# Nanobody substitutions against an anti-anti-sigma regulatory factor

The target is the anti-anti-sigma regulatory factor of Cyanobium gracile.

Target sequence: MIHPSGILDEVSGRALLGEVCQALSAGEERVVIACEGITFMDSNGFSALVRCLKKVREAGHRLSLQSPGPQMKMVLEMTGTDKIFEVV

Starting nanobody, numbered sequentially along the chain: QVQLVETGGGLVQPGGSLRLSCAASGFDFSSSFVGWARQVPGKGLEWVSYIFDDGTTLYQDSVKGRFTISRDNAKSTVYLQMNSLKPEDTAVYYCATPKGKGLIGPDSLSWGQGTQVTVSS

In silico complex, binder last:
């Protein structure tokens, strides 16, 4: 389980993608991002999250978002990607 | 001021093709994502596709394999190539982009005026 915290932006989004890729290289079939520590996701953070999803799907695996906060939920809803991301 | 202008809509027969354009201005286009959404008659607004600054794309399942989103940063323009069109694709198509970096609420996106696509025999 991957535990990003604080603002999900360009820099932390790149780090998150690196952790996702490491989990895939380790053979994880279910990549879970624990989102409760994310206090804000900007547009660059959202883009990184989409790239994480694409990487996991290209590997034939599943990405889950655990406990997204209110602002993160709003971003997913207003972009329609709440229907794409699995929330647990 | 963010401005988005959609063009390229029209009437086309089932199985036909159209290419939509979204001309963008008033923001840093090359560092922003842009999406296409559509308003189907009698239904709400639904997203169709997104393209991100690094070229990453995302598609709704119902259009995957038929629609292709692309961008030209030199022209600040996003395209939606729509092939194998079905009557169900009839809608007003809008492009949208973040007003800024902050995605705080439903008002955080800027929208164009829309372009009508009608798929009918």

All structures and binding outcomes here are predictions, with no experiment behind them.

## CDR3 beside the target's Phe40 and Val75

Problem 1: The binder's Ile104 rests against the target's Phe40. What does p.Ile104Arg do to predicted binding?

Solution: It enhances predicted binding, and the variant becomes the incumbent, the design that subsequent rounds build on. Arg104 still touches Phe40, while binder Trp47 loses a hydrogen bond to the target's Gly80 backbone. Arginine may suit this spot because it can lie against an aromatic ring while exposing its charge to water.

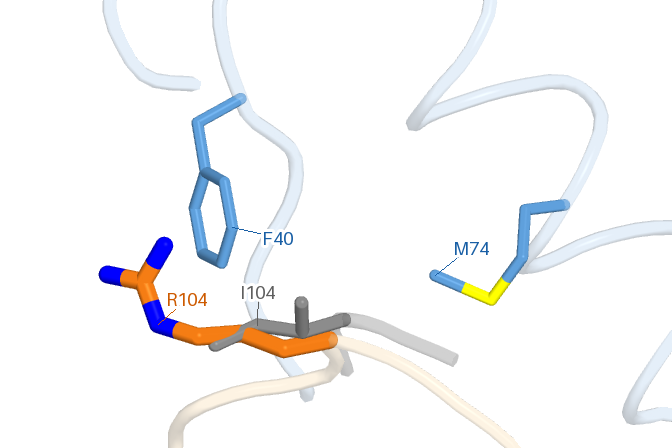
The p.Ile104Arg site, with the old side chain gray, the new one orange, and target Phe40 and Met74 blue. Each close-up shows one of several predicted models, with close polar atoms joined by dashes; the text counts only contacts that most of the models share.

Problem 2: The binder's Leu103 contacts target Asp42, Ser43, Val75 and Met78, and its backbone hydrogen-bonds to Gln71. Does p.Leu103Tyr reduce predicted binding?

Solution: Yes, it is predicted to reduce it, so leucine stays. Tyrosine keeps the same partners, and binder Tyr50 gains contact with target Thr81. The contacts do not explain the decline.

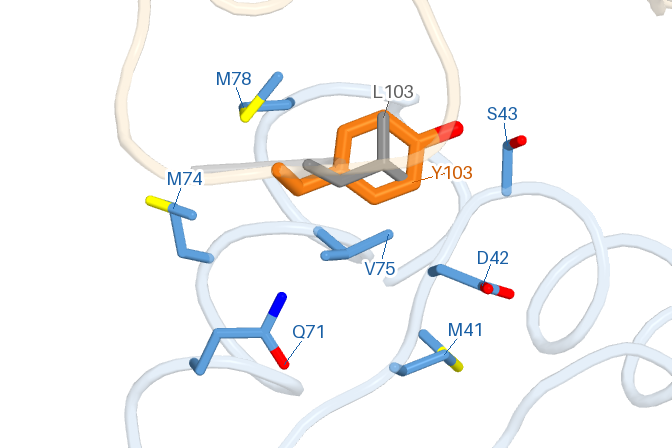
The p.Leu103Tyr site among target Asp42, Ser43, Gln71, Val75 and Met78.

## The CDR1 and CDR2 aromatics and the CDR3 loop

Problem 3: Binder Phe33 lies against target Ser43 and Phe46, and binder Phe52 against Phe46, Ser47 and Val50. Which way does modelled binding move with p.Phe33Val/p.Phe52Tyr?

Solution: Sharply downward in the model, and the incumbent stays. No reliable bound arrangement emerges. Valine may leave a gap beside the target helix, or tyrosine's hydroxyl may fit poorly, but this round cannot separate the two.

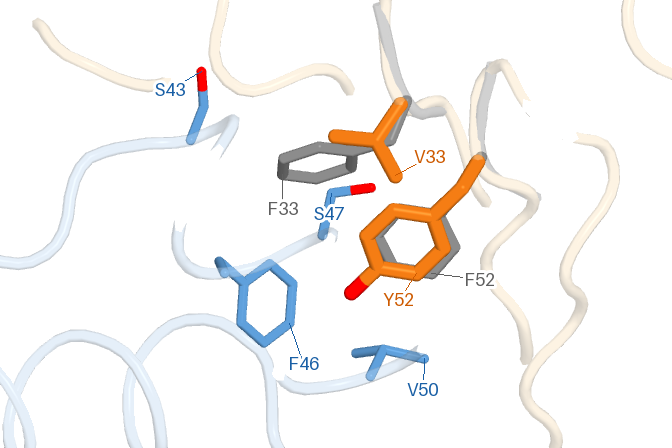
The p.Phe33Val/p.Phe52Tyr variant overlaid on the earlier pose, with target Ser43, Phe46, Ser47 and Val50.

Problem 4: Binder Asp53 forms a salt bridge with target Arg51, while binder Leu103 sits among Asp42, Ser43, Val75 and Met78. What is p.Asp53Thr/p.Leu103Ile expected to do to binding?

Solution: It impairs predicted binding and is dropped. Thr53 has no stable target contact. Ile103 trades target Asp42 for Met74 and keeps the backbone bond to Gln71. Either the lost charge pair or isoleucine's different branching could be responsible.

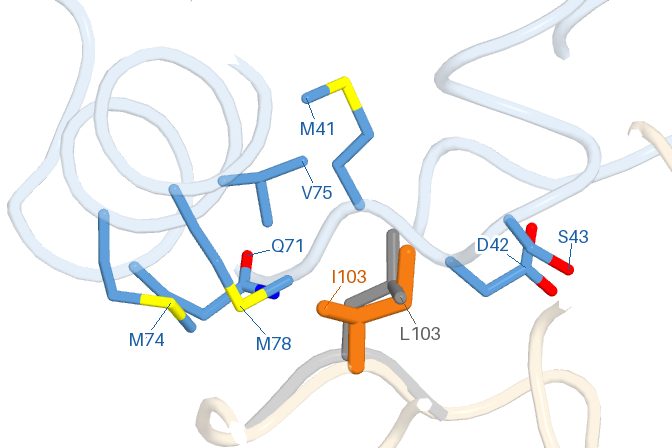
The p.Leu103Ile site with target Asp42, Ser43, Met74, Val75 and Met78.

Problem 5: Binder Phe33 meets target Ser43 and Phe46, and binder Gly105 only grazes Met74 and Met78. Does p.Phe33Leu/p.Gly105Asn weaken computed binding?

Solution: Yes, computed binding falls greatly, and neither substitution is kept. The variant cannot be placed with confidence. Losing the aromatic ring may matter, as may losing glycine's backbone freedom.

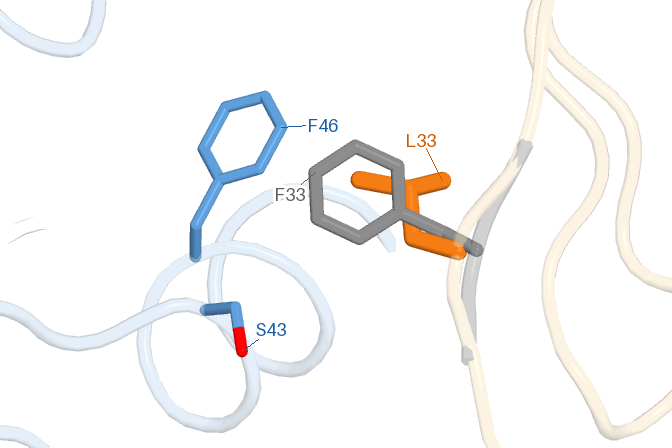
The p.Phe33Leu site beside target Ser43 and Phe46.

Problem 6: The contacts of binder Leu103 include the target's nonpolar Val75 and Met78. In which direction does p.Leu103Gln move predicted binding?

Solution: Steeply downward in the prediction, so leucine again stays. No dependable complex is found. Glutamine is similar in size, which suggests that its polar amide is the trouble on this greasy patch.

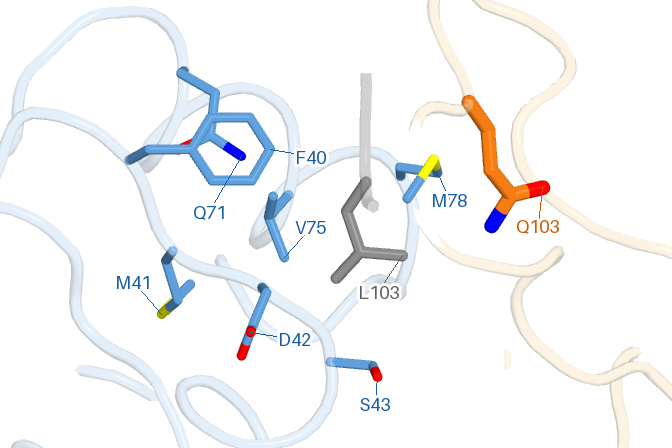
The p.Leu103Gln variant overlaid on the earlier pose, with target Asp42, Ser43, Val75 and Met78.

Problem 7: Binder Phe52 covers target Phe46, Ser47 and Val50, and binder Leu109 leans on Met78. How does p.Phe52Tyr/p.Leu109Asp affect modelled binding?

Solution: It severely impairs modelled binding, and the incumbent stands. The binder's placement becomes uncertain. A carboxylate beside methionine is plausibly costly, though Tyr52, also present in round 3, may contribute.

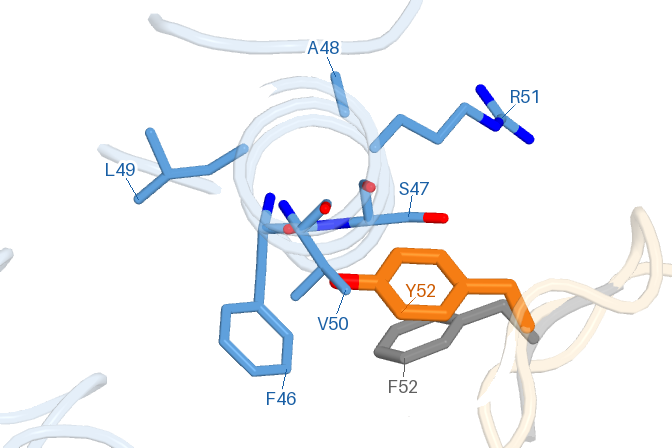
The p.Phe52Tyr site overlaid on the earlier pose, with target Phe46, Ser47, Val50 and Arg51.

Problem 8: Binder Gly105 brushes target Met74 and Met78, and binder Pro106 just reaches Met78. Does p.Gly105Ser/p.Pro106Glu reduce predicted binding?

Solution: Yes, predicted binding drops, and the pair is discarded. Both new residues only skim the two methionines, so the contacts explain little. Replacing glycine and proline may alter the loop's preferred shape.

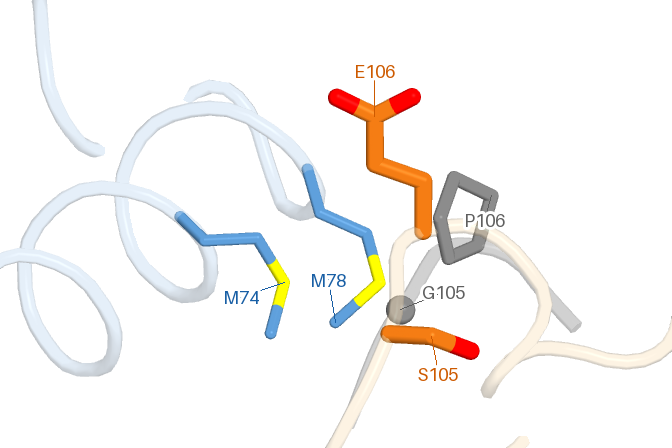
The p.Gly105Ser/p.Pro106Glu sites near target Met74 and Met78.

## CDR2 along the target helix, and both sides of CDR3

Problem 9: Binder Asp54 touches target Arg51 and forms a salt bridge with it, while binder Thr56 contacts Lys54. Which way does computed binding go with p.Asp54Gln/p.Thr56Asp?

Solution: Strongly upward in the computation, making this the incumbent. Gln54 stays against Arg51, and Asp56 reaches both Arg51 and Lys54. The backbone of binder Ser31 gains a hydrogen bond to target Asn44, although binder positions 53 and 54 lose their salt bridges to Arg51. An acid may be better placed between the two basic side chains, but neither substitution is tested alone.

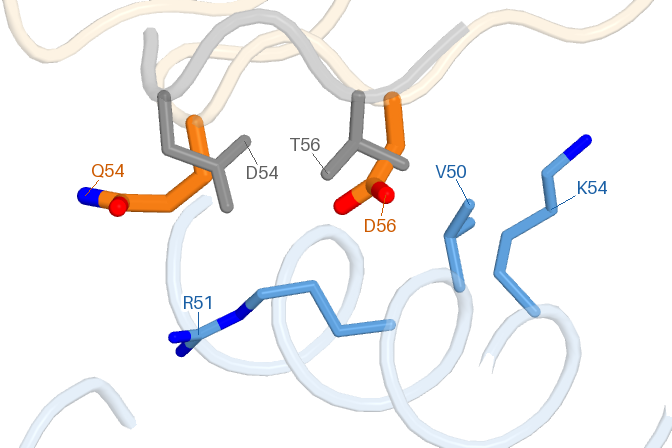
The p.Asp54Gln/p.Thr56Asp sites facing target Val50, Arg51 and Lys54.

Problem 10: The binder's Pro98 sits against target Ser43. What does p.Pro98Gly do to predicted binding?

Solution: It weakens predicted binding, so proline remains. The Gly98 backbone hydrogen-bonds to Ser43, binder Lys99 bonds to target Asn44, and binder Tyr50 touches Thr81. However, binder Lys101 loses its backbone bond to Ser43, and binder Leu103 leaves Met78. Proline's rigidity probably helps hold CDR3 in position.

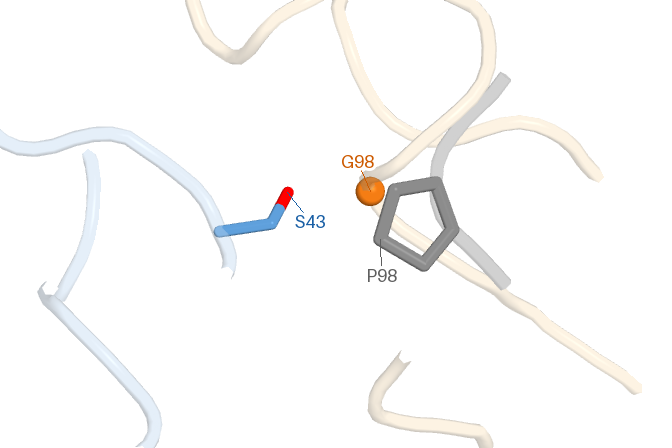
The p.Pro98Gly site next to target Ser43.

Problem 11: The binder's Asp56 touches target Arg51 and Lys54. Does p.Asp56Trp lower modelled binding?

Solution: Yes, modelled binding is much lower, and aspartate is retained. Trp56 touches only Lys54. Binder Tyr50 gains contact with target Thr81, but binder Ser31 loses its bond to Asn44, and binder Lys64 approaches the similarly charged target Arg57. A bulky neutral ring seems a poor replacement for an acid at this positive patch.

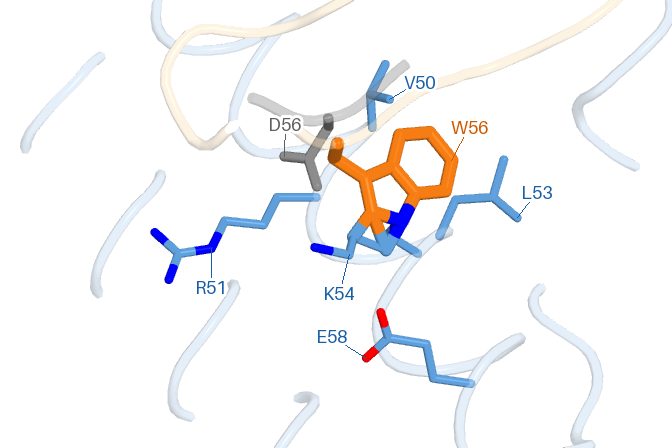
The p.Asp56Trp site with target Val50, Arg51, Leu53, Lys54 and Glu58.

Problem 12: The binder's Leu109 rests on target Met78. Where does p.Leu109Ala take predicted binding?

Solution: Far downward in the prediction, leaving the incumbent unchanged. No trustworthy binding geometry remains. Alanine is probably too short to cover the methionine, and a need for nonpolar bulk would also fit the Asp109 variant of round 7.

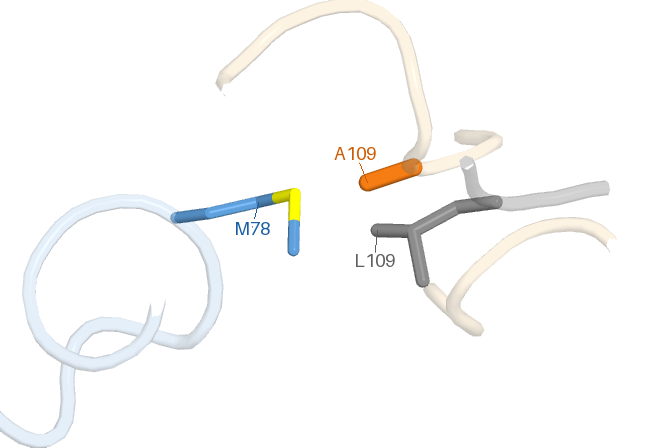
The p.Leu109Ala site beside target Met78.

Problem 13: The binder's Leu58 spans target Val50 and Ile84. What effect does p.Leu58Ser have on computed binding?

Solution: It greatly impairs computed binding and is set aside. The model settles on no convincing complex. Small, polar serine likely cannot fill the space between these hydrophobic side chains.

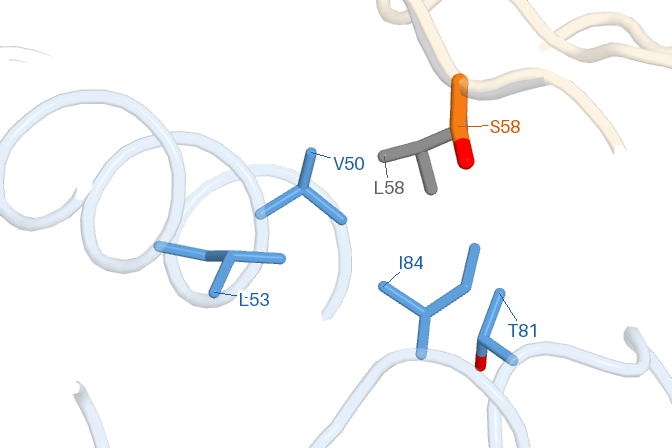
The p.Leu58Ser variant overlaid on the earlier pose, with target Val50, Leu53, Thr81 and Ile84.

Problem 14: Binder Asp56 meets target Arg51 and Lys54, and binder Arg104 lies on Phe40. Does p.Asp56Thr/p.Arg104Leu reduce predicted binding?

Solution: Yes, the predicted loss is large, so both charged residues stay. The variant's position is too uncertain to assign contacts. It restores Thr56 and puts an aliphatic residue back at 104, plausibly undoing earlier gains, though each substitution's share is unknown.

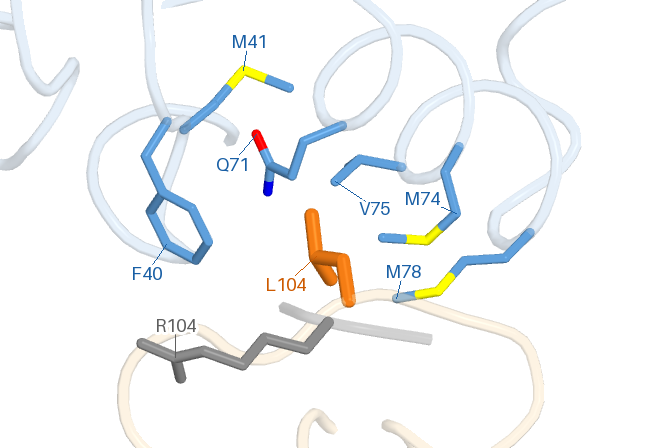
The p.Arg104Leu site overlaid on the earlier pose, with target Phe40, Gln71 and Met74.

## CDR2 from target Thr79 to Lys54, with CDR3 near Met78

Problem 15: Binder Tyr50 touches target Thr79 and hydrogen-bonds to its backbone, while binder Gly102 scarcely reaches Phe40. Which way does modelled binding move with p.Tyr50His/p.Gly102Ala?

Solution: Upward in the model, and this becomes the incumbent. His50 keeps the hydrogen bond without the packing, Ala102 settles against Phe40, and binder Leu103 loses contact with target Met78. The added methyl group may help, as may the smaller ring at 50, but their effects are not separated.

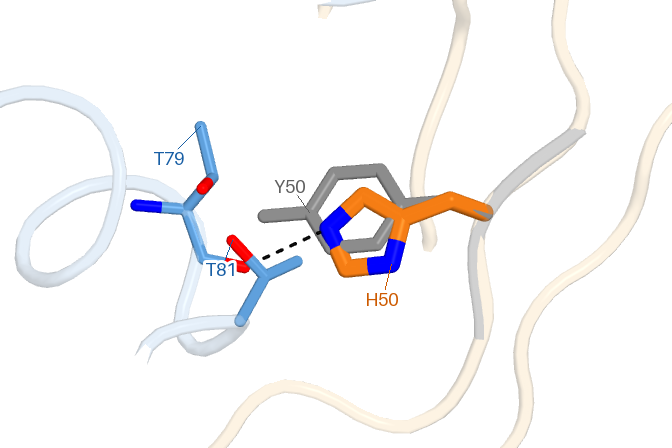
The p.Tyr50His site beside target Thr79 and Thr81.

Problem 16: Binder Gln54 now lies against target Arg51 and hydrogen-bonds to it through backbone and side chain, while binder Ser108 grazes Met78. What does p.Gln54His/p.Ser108Lys do to predicted binding?

Solution: It badly impairs predicted binding and is not kept. His54 touches target Ser47 and Arg51 and bonds to the Ser47 backbone, and binder Lys108 and Leu103 contact Met78. Yet binder Asp56 loses the contact and salt bridge it has with Arg51 in the incumbent, and binder Ser31 loses its bond to Asn44. Disruption around Arg51 is a plausible cause, though Lys108 may share responsibility.

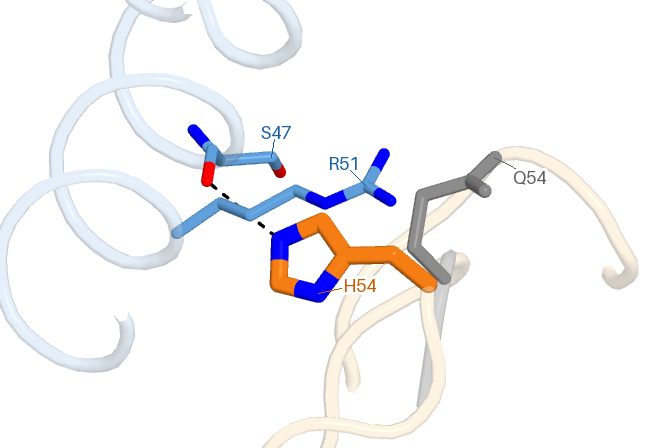
The p.Gln54His site with target Ser47 and Arg51.

Problem 17: The backbone of binder Thr57 hydrogen-bonds to target Lys54, and binder Gly105 skims Met74 and Met78. Does p.Thr57Asp/p.Gly105Leu reduce computed binding?

Solution: No, computed binding roughly holds, but the incumbent stays. Asp57 keeps the bond and adds a salt bridge to Lys54, while Leu105 remains at the margin. Binder Leu103 and Ser108 gain contact with Met78, and Pro106 with Met74, but binder Ala102 leaves target Phe40. Gains and losses may cancel.

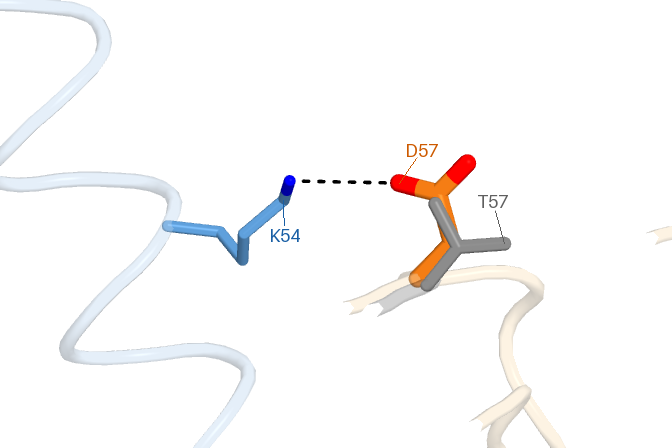
The p.Thr57Asp site beside target Lys54.

Problem 18: Binder His50 hydrogen-bonds to the target's Thr79 backbone, and binder Leu103 touches Asp42, Ser43 and Val75. In which direction does p.His50Asn/p.Leu103Met shift predicted binding?

Solution: Downward in the prediction, so the incumbent stands. Asn50 preserves the bond, Met103 exchanges target Asp42 for Met78, and binder Trp47 also gains packing against Met78. Binder Ser31, Phe33 and Ala102 lose their respective contacts with target Asn44, Ser43 and Phe40. These scattered losses suggest a shift in seating, which either substitution could cause.

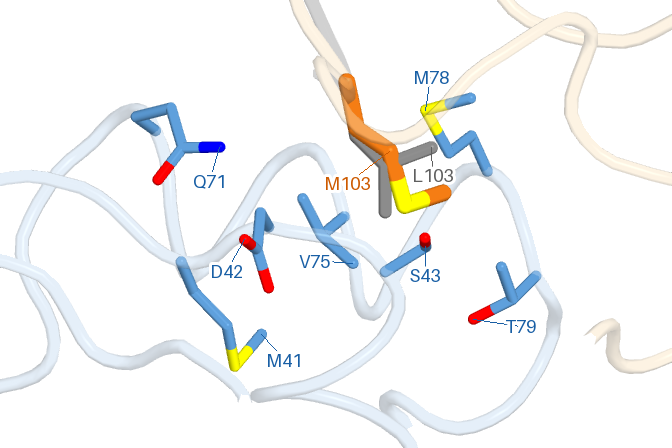
The p.Leu103Met site among target Asp42, Ser43, Gln71, Val75 and Met78.

## The whole interface

The best design carries p.Tyr50His/p.Asp54Gln/p.Thr56Asp/p.Gly102Ala/p.Ile104Arg, from rounds 1, 9 and 15. It is predicted to bind far better than the starting nanobody, with a confidently modelled interface.

Final sequence: QVQLVETGGGLVQPGGSLRLSCAASGFDFSSSFVGWARQVPGKGLEWVSHIFDQGDTLYQDSVKGRFTISRDNAKSTVYLQMNSLKPEDTAVYYCATPKGKALRGPDSLSWGQGTQVTVSS

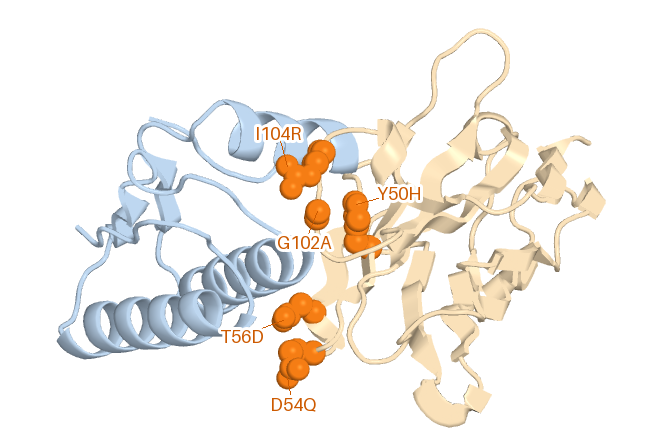
The final complex, with the target pale blue, the binder pale orange, and side chains that differ from the start as orange spheres.

The predictions favor a binder with well-fitted hydrophobic anchors: Leu58 on target Val50 and Ile84, Leu109 on Met78, and Leu103 between Ser43 and Val75. Single substitutions support each leucine, as well as the binder's rigid Pro98. Binder Phe33 and Phe52 around target Phe46 also appear important, although they are changed only in paired substitutions.

Around these anchors, the predictions favor binder Gln54 and an acidic Asp56 facing target Arg51 and Lys54. They also favor binder Arg104 over isoleucine on target Phe40, and the combination of a small Ala102 on that same ring with His50 bonding to the target's Thr79 backbone.

They disfavor shrinking the anchors or making them polar, replacing leucine at binder position 103, loosening CDR3 with glycine at 98, and putting tryptophan in place of the acid at 56. Extra contacts alone do not ensure better predicted binding, especially when they displace existing ones at the target's Ser43, Asn44 and Arg51.